Q: What surface does this nanobody cover on its target, a flavodoxin-like domain-containing protein from Entamoeba invadens IP1?

A: It covers a helical stretch rich in tyrosine and phenylalanine, a neighboring pair of tryptophans, and loops bearing polar and charged groups. The structures and binding effects described here all come from computation, not measurement.

Q: The target sequence is: MSFDDIKQIEQVDFDSTTNQKALIIYYSRNGHSEKIANDLHAAIPSDIVQIQEKDGMNRSSYTNYFTSFSESYLGYDYSSYLKTDNLANIAKYAALVFVGPVWCWDLCAPLKNACKEVLKTVKPTQHVFVALSLGGAGDKGSFEVLKQMFNGKAIVHDDYLSCVESAYASGALKEKFDSFVKRVLKAVEKW

The starting nanobody is: QVQLVESGGGSVQPGESLRLSCQASGRGFVHLMMAWYRQAPGKQRELVARILFDGSTKYGDSAWGRFTISRDNTRNTVYLQMTSLNVEDTAVYYCNGIYADEDDPDRFYKYWGRGTQVTVSS

This is the structural model for those sequences.
Amino acid sequence: MSFDDIKQIEQVDFDSTTNQKALIIYYSRNGHSEKIANDLHAAIPSDIVQIQEKDGMNRSSYTNYFTSFSESYLGYDYSSYLKTDNLANIAKYAALVFVGPVWCWDLCAPLKNACKEVLKTVKPTQHVFVALSLGGAGDKGSFEVLKQMFNGKAIVHDDYLSCVESAYASGALKEKFDSFVKRVLKAVEKW
Amino acid sequence: QVQLVESGGGSVQPGESLRLSCQASGRGFVHLMMAWYRQAPGKQRELVARILFDGSTKYGDSAWGRFTISRDNTRNTVYLQMTSLNVEDTAVYYCNGIYADEDDPDRFYKYWGRGTQVTVSS
Repeated sequence: MSFDDIKQIEQVDFDSTTNQKALIIYYSRNGHSEKIANDLHAAIPSDIVQIQEKDGMNRSSYTNYFTSFSESYLGYDYSSYLKTDNLANIAKYAALVFVGPVWCWDLCAPLKNACKEVLKTVKPTQHVFVALSLGGAGDKGSFEVLKQMFNGKAIVHDDYLSCVESAYASGALKEKFDSFVKRVLKAVEKW
Repeated sequence: QVQLVESGGGSVQPGESLRLSCQASGRGFVHLMMAWYRQAPGKQRELVARILFDGSTKYGDSAWGRFTISRDNTRNTVYLQMTSLNVEDTAVYYCNGIYADEDDPDRFYKYWGRGTQVTVSS
């Protein structure tokens, strides 16, 4: 029995894990979007990645009001702070599920920048789903931003999950959550 | 919660000037933008002027060159100085503000005042 035979046996034991057909890509500053992403991850066979920004990008409470407003209204571009390592190799997934907060009635800039990175390698056959965390309003406009970015580049599903924070926390969105999960599962079923 | 109260409206003759004021009240908010909009009878509400937290301004096409927006940061009051008024400036003028929750940086709010009437007629 050779050394290589031993390695092959160990490799076979662990190489039988499932290849997931859905990827959850999320950004969260204060935990609301992370909760949604984790709940989706528990309900959908999936891989999950967190959108991260390099050190030096200040998303602290006192700074992010001005930074996020400047990104949405003044055209400021902090995309150079995006960490891209975990956004590679997305073309193997049937479905991409983007999760993030609404800032300033807009798709939050970290998620928007991650979408720009994904657009470099996304295929037109891939399905795109969106779940948004919000305090009250701005989800429709935020979704339209993402839809416009992916227009002609992927199959964007219009029935995004809108998660007003208090309604999500209370369980009031359970039926919408379950319906969203079923739509993702249906999209990956035939891939 | 923020309340916006406009004042300074009234009736004037063409060529005259008016100064509108909008005072914001409320605590626990970060002030990002204040703006003036107007709505004439039968028309859609339109931007007149806005001023951002950094002092930068933008003017609507109908206001450019005649109106000036300014802000008193110590009183959270925004002003609209209107000069060379004409009949087409007759409208209800609304104050608008964009604010962020001081305790939750992911929450943004938009508030409107009740409006103040400006009438320009000879």

Numbering is sequential along each chain, and every substitution is in the binder. The first round makes D54→S and D106→Y. D54, in CDR2, has no steady contact. D106, in CDR3, forms a salt bridge with target R29, hydrogen-bonds to target N30 and W103, and rests against that tryptophan. What happens?

A: The pair comes out behind in the prediction, with no reliable pose. Tyrosine cannot keep the salt bridge, a plausible cause, though D54→S may contribute.

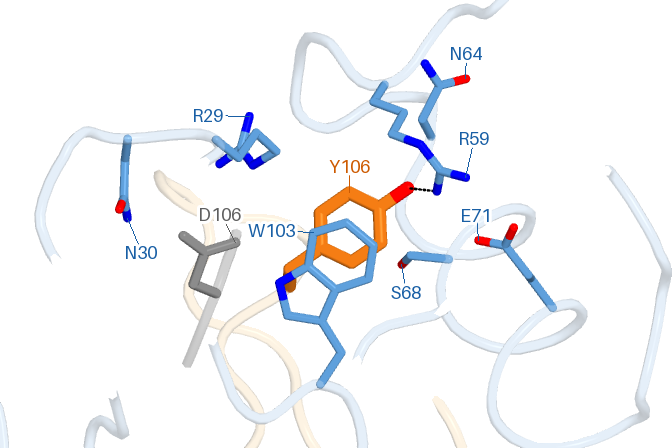
D106→Y near target R29, N30 and W103, with the old side chain gray, the new one orange and target residues blue. Throughout, dashed lines are the polar contacts of just the one model drawn; only those that persist from model to model count as bonds in the text.

Q: What about D106→Y with D103→L, where the CDR3 aspartate only grazes target Y65?

A: This is computed to be unfavorable, again without a dependable pose. The shared tyrosine is the likely cause, although it is never tried alone.

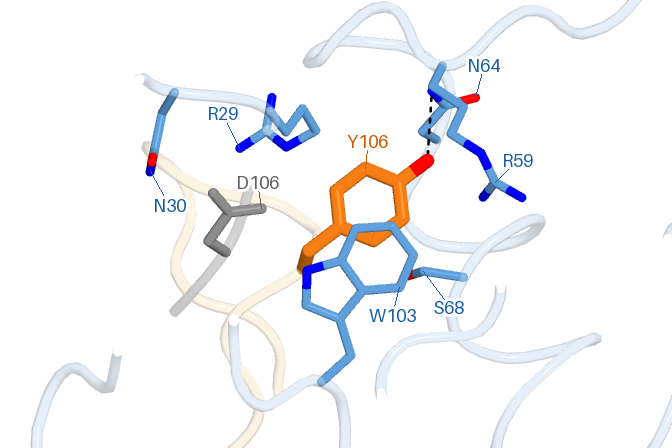
D106→Y with target R29, N30, S68 and W103.

Q: D101, in CDR3, hydrogen-bonds through its backbone to target Y65. How does D101→E fare?

A: It comes out ahead in the prediction, and the variant becomes the incumbent, the design to beat. The backbone bond persists, so the contacts do not explain the gain.

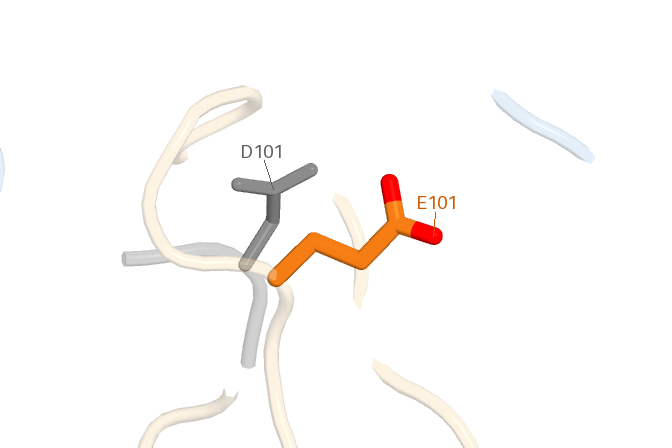
D101→E, with no target residue near enough to draw.

Q: Next are A100→G and Y109→G in CDR3. The alanine lies against target Y65, and the tyrosine brushes target W105.

A: Together they are computed to be favorable, and both are kept. The glycines hardly touch those residues, and binder E102 loses its backbone bond to target Y65. Added flexibility may let the loop settle better, but neither substitution can be credited alone.

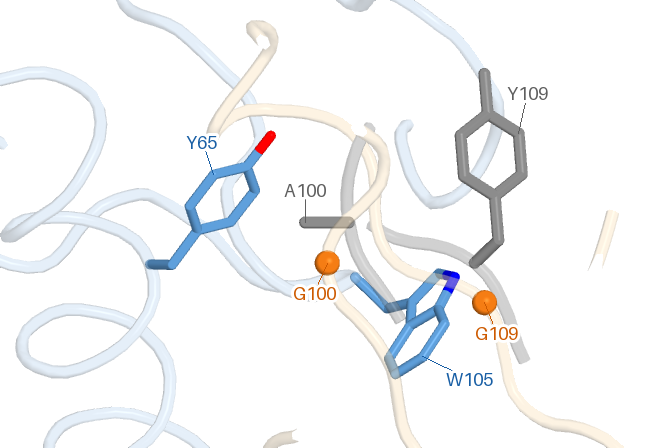
A100→G and Y109→G with target Y65 and W105.

Q: And L32→F with F108→H? L32, in CDR1, sits against target Y65, F66 and F69, and F108, in CDR3, against target Y65, W103, C104 and W105.

A: The prediction puts this far behind, with no trustworthy pose. A larger ring at 32 may crowd the helix, while polar histidine may suit the tryptophans poorly.

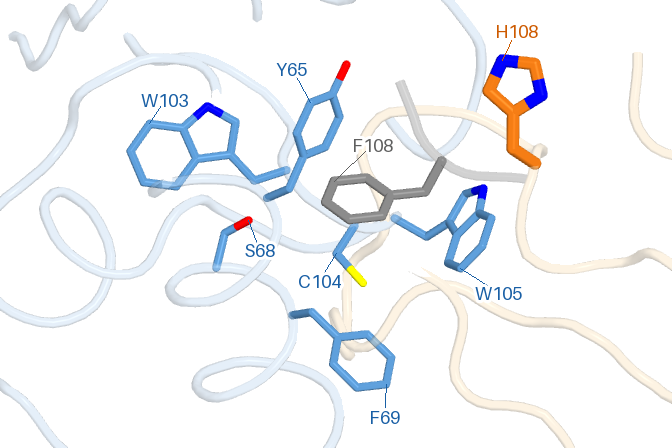
F108→H, laid onto the earlier design's pose, with target Y65, W103, C104 and W105.

Q: V30, in CDR1, contacts target Y62, Y65 and F66, and L52, in CDR2, contacts target F69 and L74. What do V30→I and L52→V do?

A: They come out ahead in the prediction and join the incumbent. Both keep their partners, though binder M33 loses contact with target Y73. Resizing these nonpolar side chains may improve the fit against the aromatic surface.

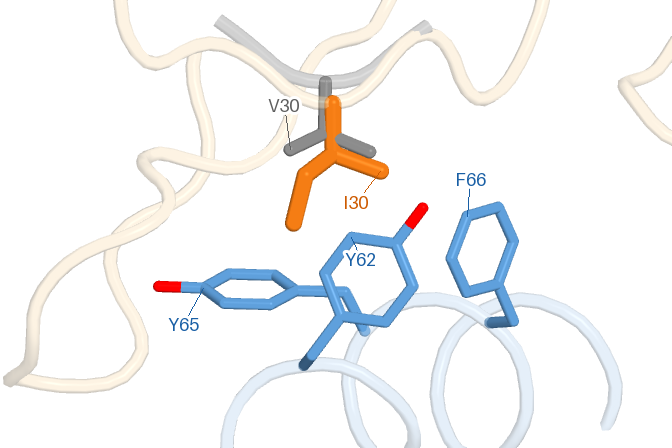
V30→I with target Y62, Y65 and F66.

Q: H31, in CDR1, only skims target F66. What is the effect of H31→P?

A: It is computed to be unfavorable and is dropped. Proline skims F66 too, so the contacts offer no explanation. Its restricted backbone might be responsible.

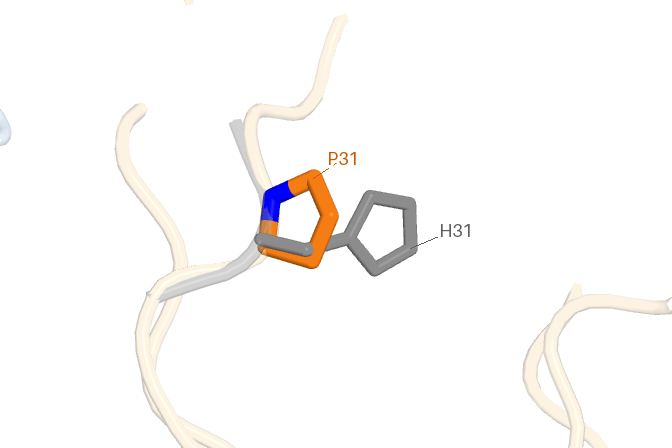
H31→P, with no target residue within drawing range.

Q: Suppose H31→P comes with E101→I and P105→L. E101 has the backbone bond to target Y65, and P105, in CDR3, lightly touches target N30.

A: This combination comes out ahead in the prediction, and all three are carried forward. I101 keeps the bond, P31 still skims target F66, and L105 grazes target N30, H32 and E165. Binder D104 gains a backbone bond to target N30, while binder L32 leaves target Y65 and binder R107 loses a hydrogen bond to target G135. Since H31→P alone was behind, the gain probably involves the CDR3 substitutions, perhaps through a reshaped loop.

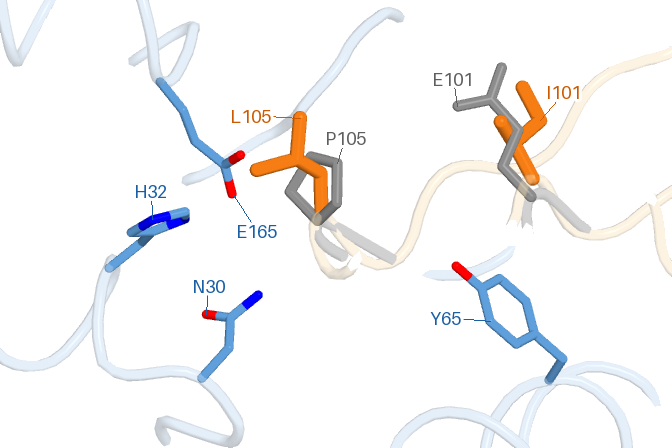
P105→L and E101→I with target N30, H32, Y65 and E165.

Q: How about F29→P and I101→D? F29, in CDR1, makes no lasting contact, and I101 has that backbone bond.

A: The result is computed to be strongly unfavorable. P29 stays out of contact and D101 keeps the bond. However, binder D104 switches its backbone bond from target N30 to Y65, and binder D106 loses its packing on target R29 and its hydrogen bond to target W103. Either substitution could be disturbing the loops.

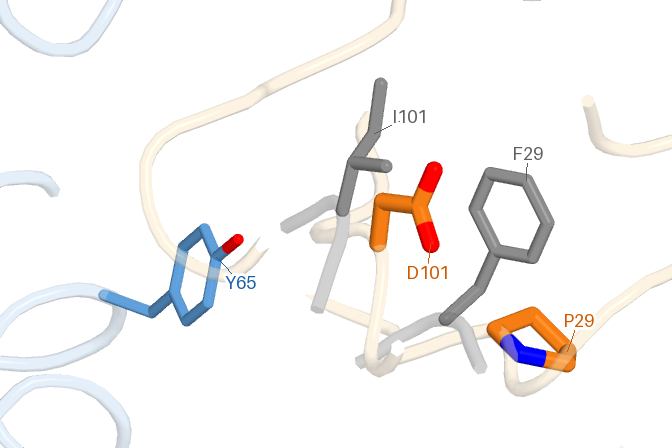
I101→D and F29→P with target Y65.

Q: Now take F53→N, D106→T and F108→M. F53, in CDR2, lies on target F66 and F69. D106 holds target R29, N30 and W103, and F108 meets target Y65 and the W103 to W105 stretch.

A: They come out far behind in the prediction. N53 retains only target F66, M108 only target C104 and W105, and T106 merely brushes target G135 and E165. New contacts elsewhere apparently cannot offset the lost aromatic packing and salt bridge.

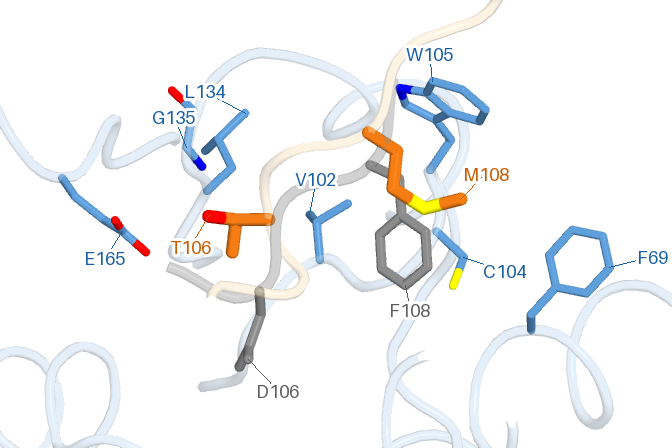
F108→M and D106→T with target F69, C104, W105, G135 and E165.

Q: R107, in CDR3, rests on target G135. What does reversing its charge with R107→D do?

A: It comes out about level in the prediction, so the incumbent stays. D107 rests on G135 and hydrogen-bonds to its backbone. Binder D104 and L105 gain contacts with target H32, while binder D106 lets go of target W103. These shifts may cancel out.

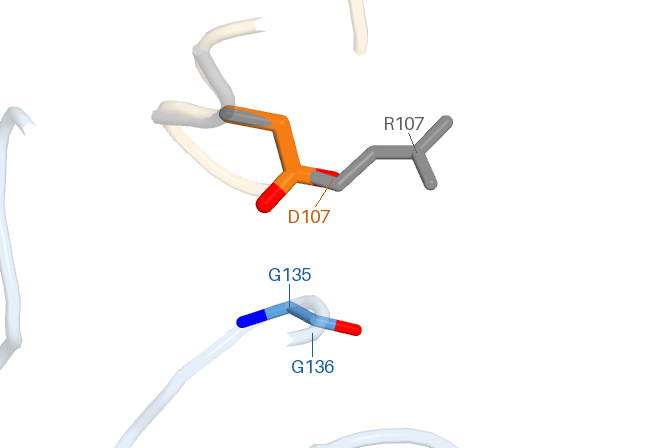
R107→D with target G135 and G136.

Q: And R107→Y with F108→L, replacing the arginine on target G135 and the ring beside the target tryptophans?

A: That pairing is computed to be very unfavorable. Y107 leaves G135 and just grazes target Y65, while L108 loses target W103. Binder D104 loses its bond to target N30 and sits near the like-charged target E165. Poorer packing and repulsion may both contribute.

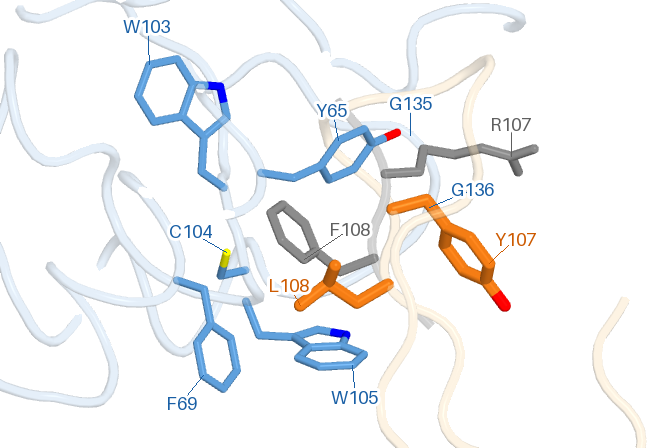
F108→L and R107→Y with target Y65, W103, W105 and G135.

Q: What follows from F53→L and D106→Q, at the contacts with target F66 and F69 and with target R29, N30 and W103?

A: In the prediction they fall far behind. L53 loses F69. Q106 lies against target R29, N64, Y65 and W103 and hydrogen-bonds to target N64 and the S61 backbone, but has no salt bridge. These new contacts seem a poor trade for the charge and the ring.

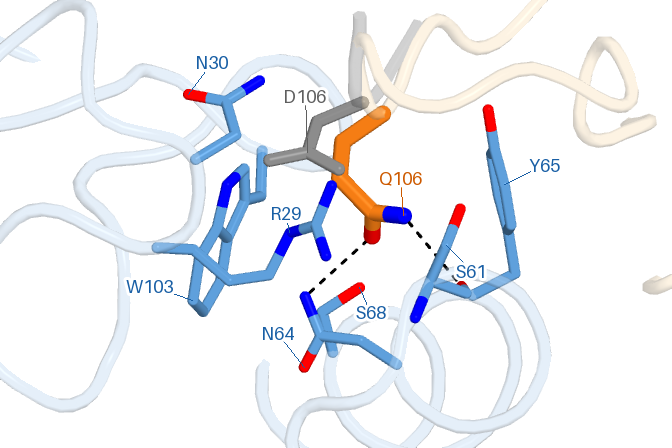
D106→Q with target R29, S61, N64, Y65 and W103.

Q: What if F53→L comes instead with I101→L, at the backbone bond to target Y65?

A: This is also computed to be strongly unfavorable. L101 keeps the bond, L53 again misses target F69, and binder D106 no longer packs against target R29. Every replacement at 53 loses F69, suggesting that the ring's reach matters, though none is tested alone.

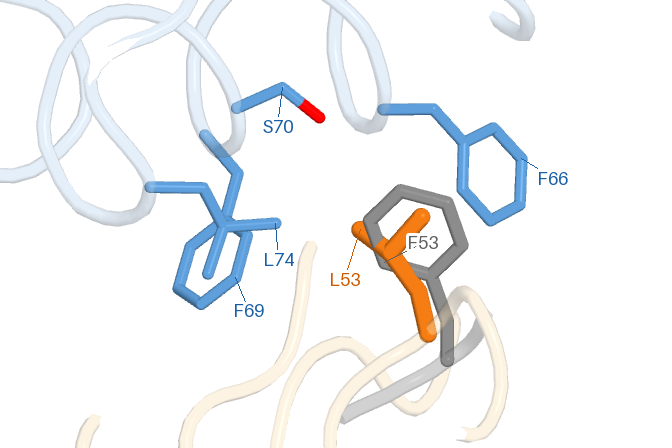
F53→L with target F66, F69, S70 and L74.

Q: Consider M33→L, I101→L and F108→L. M33, in CDR1, touches target F69, I101 bonds to target Y65, and F108 spans target Y65, W103, C104 and W105.

A: The set comes out far behind in the prediction. L33 keeps F69, but L101 loses the bond and L108 loses W103. Nonpolar character alone seems insufficient, and shape probably matters too.

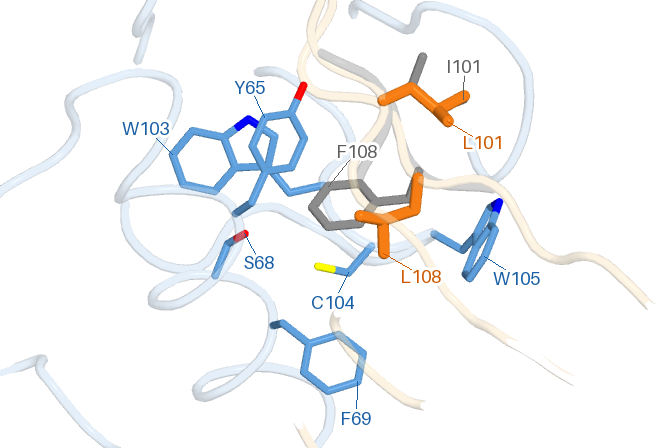
F108→L and I101→L with target Y65, W103, C104 and W105.

Q: What about F108→G alone, removing the ring from those same partners?

A: It is computed to be unfavorable by a large margin. The pose shifts, and glycine scarcely reaches target W105. Binder I98 loses target Y73, binder D104 its bond to target N30, and binder D106 its packing on target R29. This single substitution suggests that the ring anchors the surrounding loop.

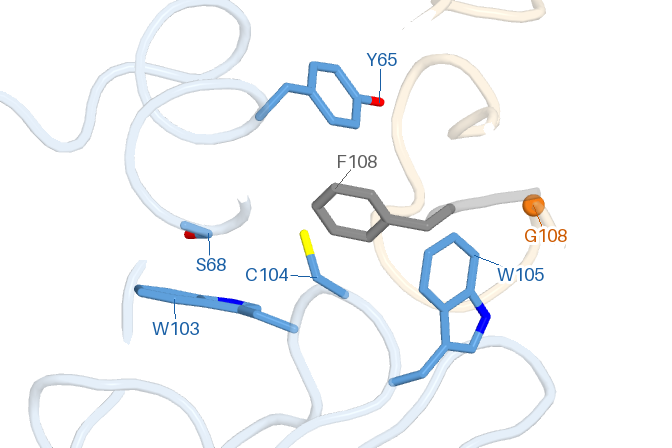
F108→G with target Y65, W103, C104 and W105.

Q: In CDR1, I30 nestles against target Y62, Y65 and F66, and P31 skims F66. How do I30→D and P31→V compare?

A: They come out far behind in the prediction. V31 still skims F66, but D30 keeps only Y62, and binder D104 trades its bond to target N30 for one to Y65 and nears target E165. A charge probably suits this aromatic patch badly.

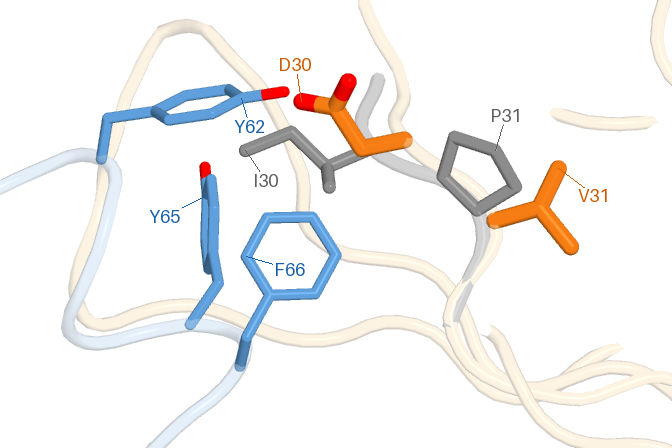
I30→D and P31→V with target Y62, Y65 and F66.

Q: And G100→L, I101→L and K110→E in CDR3? G100 grazes target Y65, I101 bonds to it, and K110 lies against target W105.

A: The trio is computed to be strongly unfavorable, and no convincing pose emerges. Leucine may crowd position 100, and glutamate may suit a tryptophan face less than lysine does, but the effects cannot be separated.

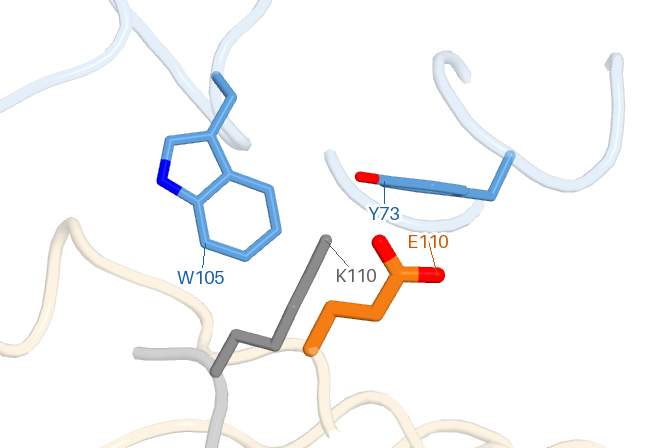
K110→E with target Y73 and W105.

Q: Which design is best overall?

A: The incumbent from round eight, which comes out far ahead of the start in the prediction, with a confidently modelled interface. It carries V30→I, H31→P, L52→V, A100→G, D101→I, P105→L and Y109→G.

Its sequence is: QVQLVESGGGSVQPGESLRLSCQASGRGFIPLMMAWYRQAPGKQRELVARIVFDGSTKYGDSAWGRFTISRDNTRNTVYLQMTSLNVEDTAVYYCNGIYGIEDDLDRFGKYWGRGTQVTVSS

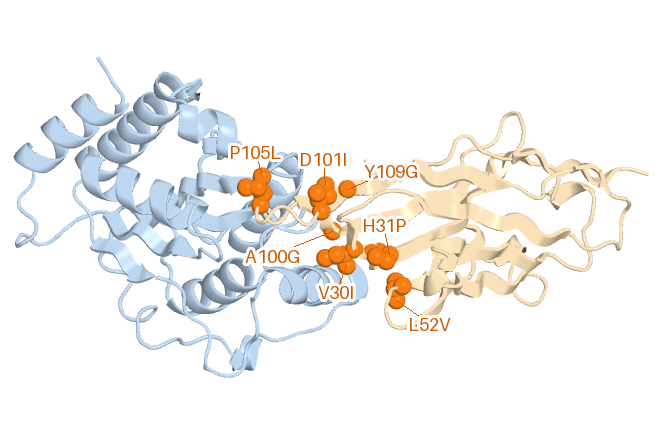
The final complex, with the target pale blue, the binder pale orange and side chains that differ from the start as orange spheres.

Q: What does this target want from a binder?

A: The predictions favor nonpolar cover for the target's Y62, Y65, F66, F69, Y73 and L74, supplied by binder I30, L32, M33, V52, F53 and I98. They favor phenylalanine at binder 108 against target Y65, W103, C104 and W105, with binder K110 also on W105. At the polar edge they favor aspartate at binder 106 for target R29 and N30, alongside backbone bonds from binder 101 to target Y65 and binder 104 to target N30. Glycines at binder 100 and 109 are favored as a pair, and 107 accepts arginine or aspartate.

The clearest thing to avoid is stripping the ring from binder 108. On evidence from combined substitutions, the predictions also disfavor shrinking binder 53, neutralizing 106, placing a charge at 30, or putting leucine at 101.